The binder covers a mostly helical surface of the bacterial ribosomal RNA large subunit methyltransferase H, where small and nonpolar side chains lie beside glutamates, arginines and a histidine. The binder is an antibody Fv, made of a heavy and a light variable domain.

Target sequence: MAKMIFLTVGSLKNKACLALQEEYLGRIRHYTSCELIEARDATQKIPESENLLKKIGSGDFVVLLDEKGKTVSSTGLAQQIQKWNGQGLKRVVWIVGGAFGVAEEIKKKANLVLSLSSLTLPHELARVVFFEQIYRAFTILKGEKYHHE

Starting design: VH: DVQLQESGPSLVKPSQTLSLTCSVTGDSIAGKLWSWIRKFPGNRLEYMGFVKNPERKDYNPSLKSRISITRDTSKNQYYLDLNSVTTEDTATYYCANYHLDYWGQGTLVTVSA VL: DIVLTQSPATLSVTPGNSVSLSCRASQSVTASLHWYQQKSHESPRLLIKYTLLSASGIPSRFSGSGSGTDFTLSINSVETEDFGMYFCQQSKSKIATFGGGTKLEIK

The predicted pose of the binder on its target:
């Protein structure tokens, strides 16, 4: 099973979002090896994206979360994770950009660009929604009662 | 609802192995992390370790090589073995899930000659 | 290891009054700090997880606050069933640690 790297920009400042992030990360660790990497934020998009780029290794399968990416359902996200496990990937790097979004160089490195919602969300809330959906995807794969369809 | 129940001896002699069983009902133990905790006289709680499977487990360094936590998914049980016990191992032993939101009732184990 | 120091060791209160219990960590645990109640002859009961999130079925008079190294459990309008031991616990490290506890007793 591939290791999941959650590559994000900076630390969460909202205490409620931070608590929810830590809770969902704790739940995800039940299912898979994962690591949160908080790249240094910046005042501009390009320097901030350069900080993200330093954390991406050669051979990483890169998933970019972008509101204009391909929209997926919760079951579709679970199916995607199952597909990667069947492909023998070693590392899947999920990029959650900051308030500025990401530079084109990041988009060019992405193997997949996904959107979890057609709605525009504040970046800290979007990060929490992302972790909740990863957790939900694992409960779907294990047939657990958390997800109702 | 998930329920956990400890079982095993209440009295163990020094130098012997303390062996406890946790029986889990209401959920499968497969694919999840399960913990042992103990509470000493004087209200000090100590996290002992967790198990998911042979490749994913970890133990409190204070227990070094004396501790082993194992599981049997066909019985939906997991186990604590604590070797070479002394009177300082007298405590109430709890099984719990990894997140420590479901606890067993606890079992007092006294180590005495 | 991450040491959790709880204060005070004992807190006496008249039912109906409010109290605050303190937990200080020797290093940052971010938000991974949890609070438990343990009454005599019972197992620990999770009250607050991840600093400020209520566990299932916990009365709203219990709340948590803090971050990093300094954390507080608040009990608004203490009831007679609230007397007992309170422990904090961190899950930042692989091997959890607990505070020494605060005994909440009737004044």

Every structure and binding effect described here is predicted by computation, not measured. Numbering runs sequentially along each chain and follows no antibody scheme. Binder residues are marked heavy or light, and unmarked residues belong to the target.

What does light L53F do to a CDR-L2 leucine that rests against Ala19, Leu20 and Glu23? Predicted affinity increases, and this variant becomes the running best. The phenylalanine lies on Ala19 and Leu20, while nearby contacts shift: light Thr30 now meets Glu22, and light Leu52 leaves Lys15. A broader nonpolar side chain probably covers this hydrophobic patch better.

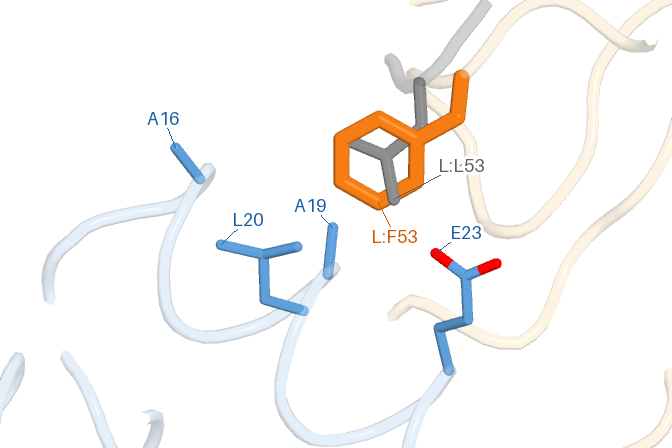
Light L53F beside Ala16, Ala19, Leu20 and Glu23, with the old side chain gray, the new one orange and the target's residues blue. The close-ups each come from a single predicted structure, whose polar contacts are dashed; the description keeps to bonds found in a majority of the models.

What happens when heavy L33S and light F53T come together? Heavy Leu33, in CDR-H1, touches His30 and hydrogen-bonds to it through the backbone, while light Phe53 covers Ala19 and Leu20. Computed binding goes down sharply, and no reliable pose emerges. Both mutations remove nonpolar surface, but their effects cannot be separated.

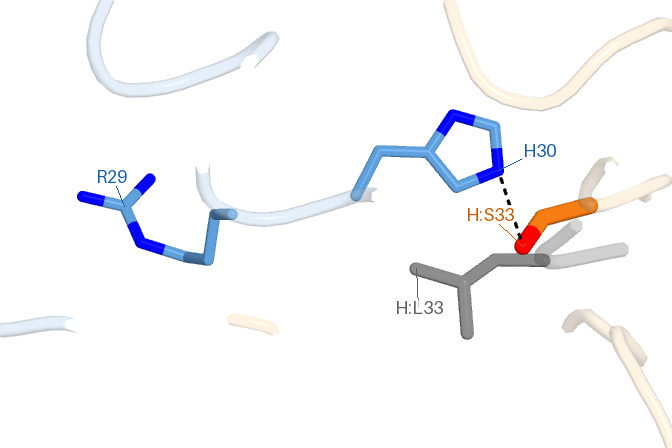
Heavy L33S with Arg29 and His30.

How does the pair heavy R56S and light Y50L fare? Heavy Arg56, in CDR-H2, hydrogen-bonds to the backbone of Arg29, and light Tyr50, in CDR-L2, lies across Glu22 and Glu23. The calculation strongly disfavors this variant and cannot place it with confidence. Serine may be too short to reach the backbone, or leucine a poor substitute for the ring, or both.

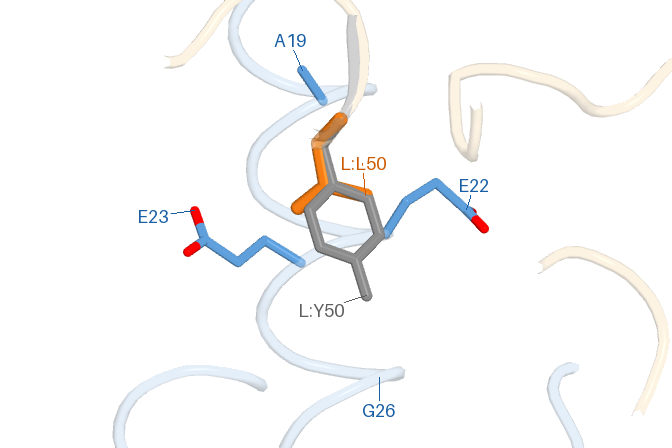
Light Y50L, laid onto the earlier design's pose, with Ala19, Glu22, Glu23 and Gly26.

What follows from light T30L with light K94E? Light Thr30, in CDR-L1, touches and hydrogen-bonds to Glu22, whereas light Lys94, in CDR-L3, has no consistent partner on the target. The pair is predicted to boost binding, and both mutations join the running best.

The leucine spans Leu18, Glu22 and Glu38, and the glutamate settles against Arg29. Light Ser91 and light Lys92 also gain backbone hydrogen bonds to Arg29. Wider nonpolar contact and a more suitable charge near the arginine could each help, though neither mutation is tested alone.

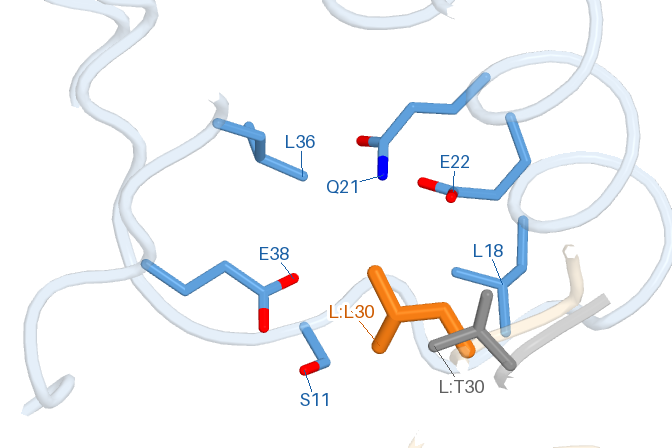
Light T30L among Ser11, Leu18, Gln21, Glu22, Leu36 and Glu38.

What is the effect of heavy K52L, at a CDR-H2 lysine that only grazes His30 and Tyr31? Predicted affinity decreases. The leucine just brushes His30, and other contacts rearrange. Heavy Leu33 and heavy His99 gain hydrogen bonds to His30, but heavy Lys32 loses touch with it, and light Lys49 loses its salt bridge to Glu23. The cost may come from this wider shift.

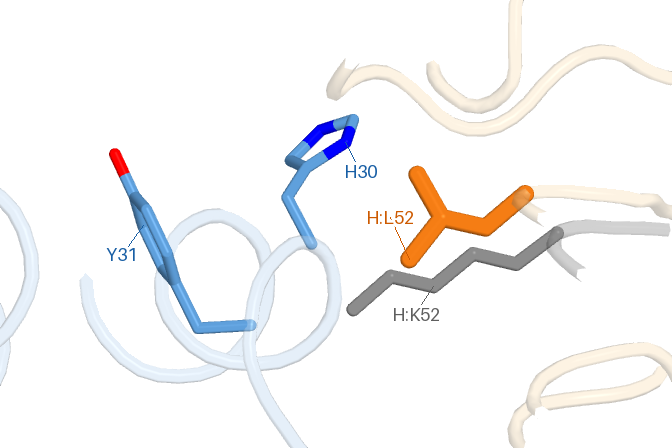
Heavy K52L next to His30 and Tyr31.

Where does light K92R lead, given that this CDR-L3 lysine hydrogen-bonds to Arg29 through its backbone? Computed binding is essentially unchanged, so the running best keeps the lysine. The arginine preserves that bond and adds one to the backbone of Leu36, but it also puts positive charge close to Arg29. The gain and the repulsion may cancel.

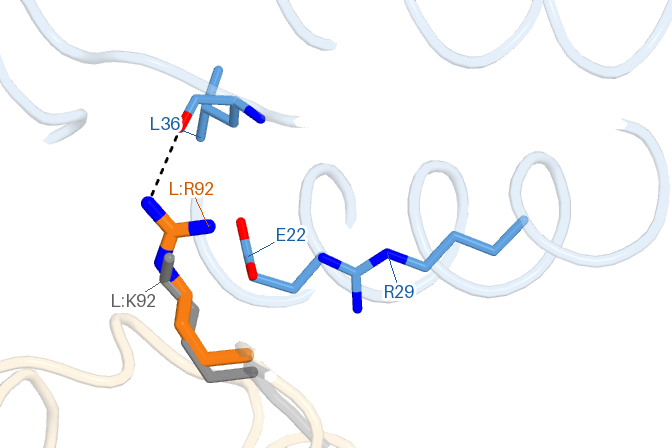
Light K92R with Glu22, Arg29 and Leu36.

How does heavy L33Y work out, where the leucine leans on His30? It is disfavored by the calculation. The tyrosine still touches His30, but heavy Arg56 loses its hydrogen bond to the Arg29 backbone, and light Glu94 loses contact with Arg29. The larger ring probably holds neighboring loops away from the target.

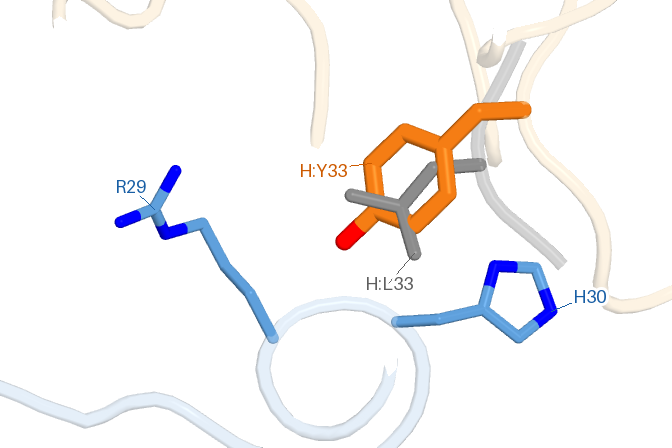
Heavy L33Y beside Arg29 and His30.

What comes of light L30W, replacing the leucine that meets Leu18, Glu22 and Glu38? Predicted affinity decreases greatly. The complex has no dependable pose, so there are no new contacts to inspect. The rigid indole is plausibly too bulky for a space that accommodates leucine.

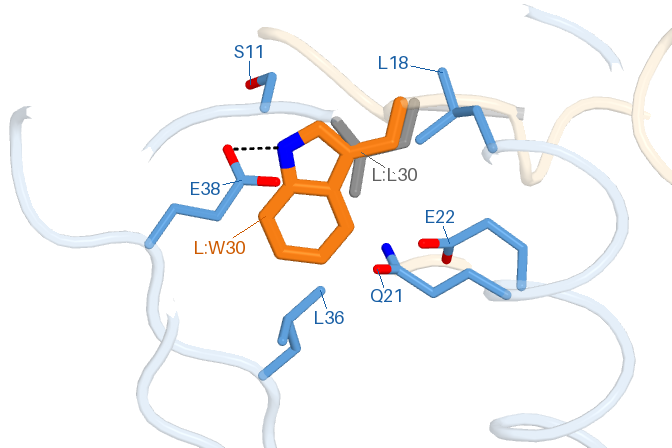
Light L30W amid Ser11, Leu18, Gln21, Glu22, Leu36 and Glu38.

What about light L30K together with light F53W? Light Leu30 contacts Leu18, Glu22 and Glu38, and in the running best light Phe53 reaches Glu23 as well as Ala19 and Leu20. This variant is predicted to diminish binding. The lysine stays on Leu18 and Glu22 and forms a salt bridge with Glu38, while the tryptophan keeps Ala19 and Leu20 but misses Glu23. Either mutation could be responsible, and the new ion pair is not enough to carry the variant.

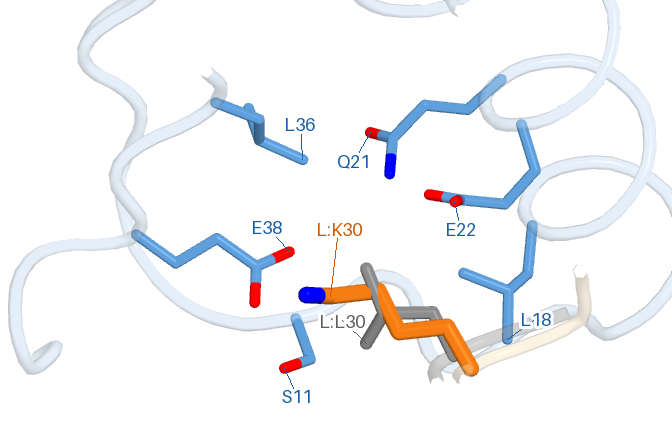
Light L30K with Ser11, Leu18, Gln21, Glu22, Leu36 and Glu38.

What does heavy G in place of leucine, the mutation heavy L33G, do at the contact with His30? Computed binding goes up, and the glycine enters the running best. Its backbone hydrogen-bonds to His30, and heavy Lys52 gains a hydrogen bond to the His30 backbone. Heavy Tyr98, in CDR-H3, now rests on His30 and hydrogen-bonds to Arg29.

Removing the side chain likely lets the surrounding loops close in, which also fits the result with tyrosine. The earlier serine says little about this, because it came with a second mutation.

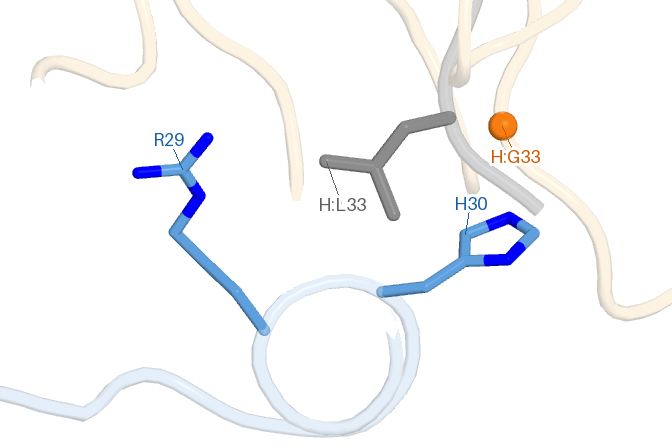
Heavy L33G near Arg29 and His30.

How do heavy R56L and light S93A act in combination? Heavy Arg56 hydrogen-bonds to the Arg29 backbone, and light Ser93, in CDR-L3, only skims Arg29. The calculation disfavors the pair. The alanine remains as marginal as the serine, and the leucine finds no lasting contact. The lost hydrogen bond is the likelier cause, although this variant does not isolate it.

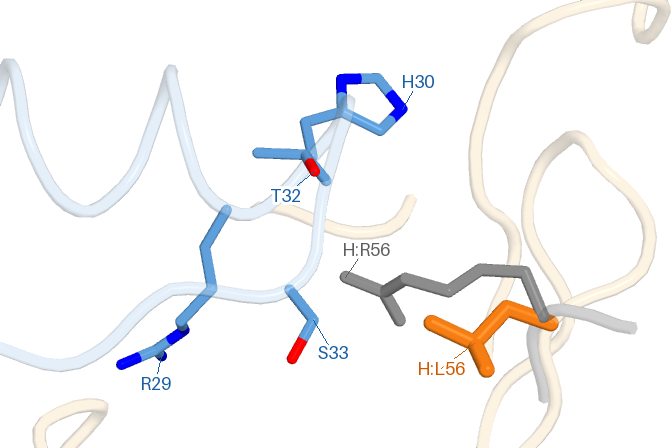
Heavy R56L with Arg29, His30, Thr32 and Ser33.

What does light F53Y change for the ring that sits on Ala19, Leu20 and Glu23? Computed binding goes down steeply, and the binder's placement becomes uncertain. Tyrosine adds only a hydroxyl, which may crowd the patch or be buried without a partner. With no trustworthy contacts, that remains a guess.

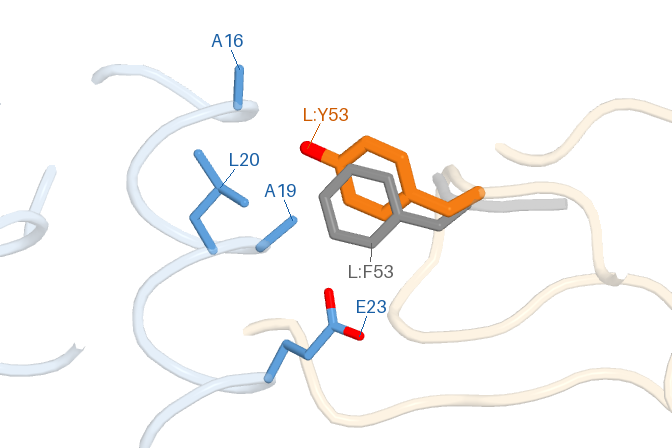
Light F53Y, laid onto the earlier design's pose, with Ala16, Ala19, Leu20 and Glu23.

What results from light Y50E, at the tyrosine lying over Glu22 and Glu23? It is predicted to diminish binding severely, leaving no well-defined complex. A carboxylate would probably be repelled by both glutamates. Loss of the ring may matter too, since the variant with an uncharged leucine here also fared badly, albeit with a second mutation.

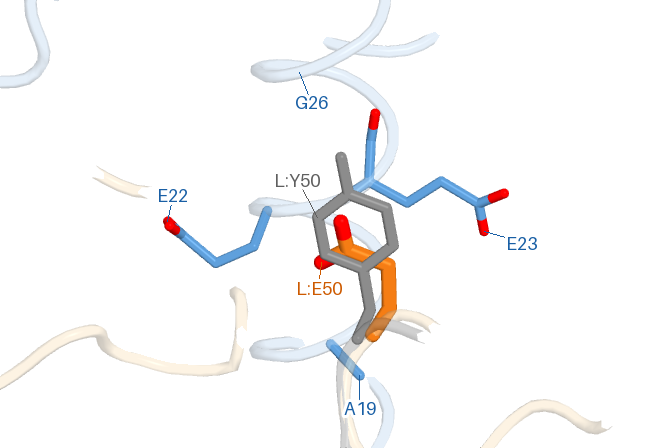
Light Y50E, laid onto the earlier design's pose, with Ala19, Glu22, Glu23 and Gly26.

How does the design respond to light V29Y, at a CDR-L1 valine with only a glancing contact to Glu22? Predicted affinity decreases markedly, and no convincing pose is found. Target contacts do not explain this. The valine may support its loop from within, where a tyrosine would disturb the shape.

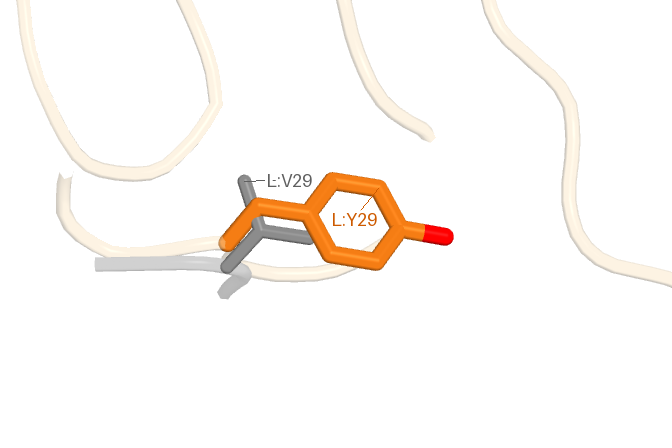
Light V29Y, with no target residue close enough to be drawn.

What does light K49V do to the framework lysine that forms a salt bridge with Glu23? The mutation is strongly disfavored by the calculation, which yields no secure binding pose. Valine is short and uncharged, so it would likely leave Glu23 without its ionic partner.

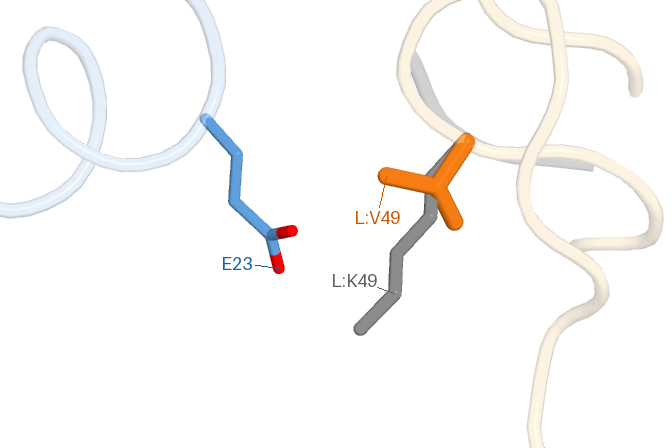
Light K49V, laid onto the earlier design's pose, with Glu23.

The best design overall carries light L53F, light T30L, light K94E and heavy L33G. Its modelled interface is confident, and its predicted binding is far better than that of the starting design.

Final design: VH: DVQLQESGPSLVKPSQTLSLTCSVTGDSIAGKGWSWIRKFPGNRLEYMGFVKNPERKDYNPSLKSRISITRDTSKNQYYLDLNSVTTEDTATYYCANYHLDYWGQGTLVTVSA VL: DIVLTQSPATLSVTPGNSVSLSCRASQSVLASLHWYQQKSHESPRLLIKYTLFSASGIPSRFSGSGSGTDFTLSINSVETEDFGMYFCQQSKSEIATFGGGTKLEIK

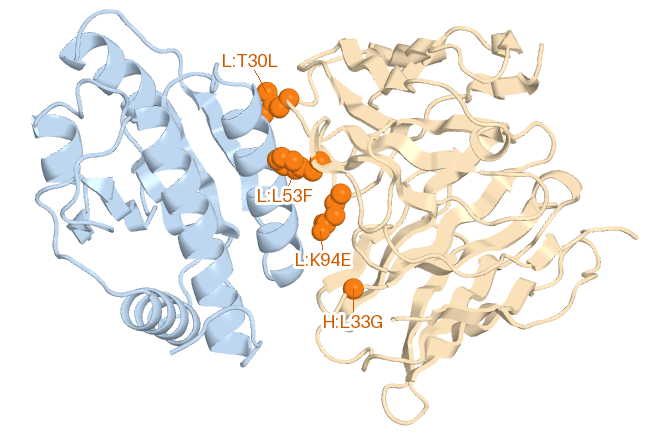
The whole final complex, with the target pale blue, the binder pale orange and the side chains that differ from the start as orange spheres.

Along the target's helix, the predictions favor well-fitted nonpolar side chains: phenylalanine at light 53 over Ala19 and Leu20, and probably leucine at light 30 over Leu18. The neighboring glutamates appear to want the ring of light Tyr50 together with positive charge, supplied by light Lys49 at Glu23 and light Lys92 at Glu22.

Around Arg29 and His30, the predictions favor close approach and hydrogen bonds, many involving the backbone. Glycine at heavy 33 seems to make room for heavy Tyr98, while heavy Lys52 and probably heavy Arg56 should stay long and polar. Light Ser91 and light Lys92 hold Arg29 through their backbones, with light Glu94 alongside.

The substitutions to avoid, by these calculations, are bulky aromatics at heavy 33, light 29 and light 30, a hydroxyl on the ring at light 53, an acid at light 50, and nonpolar replacements for the lysines at light 49 and heavy 52.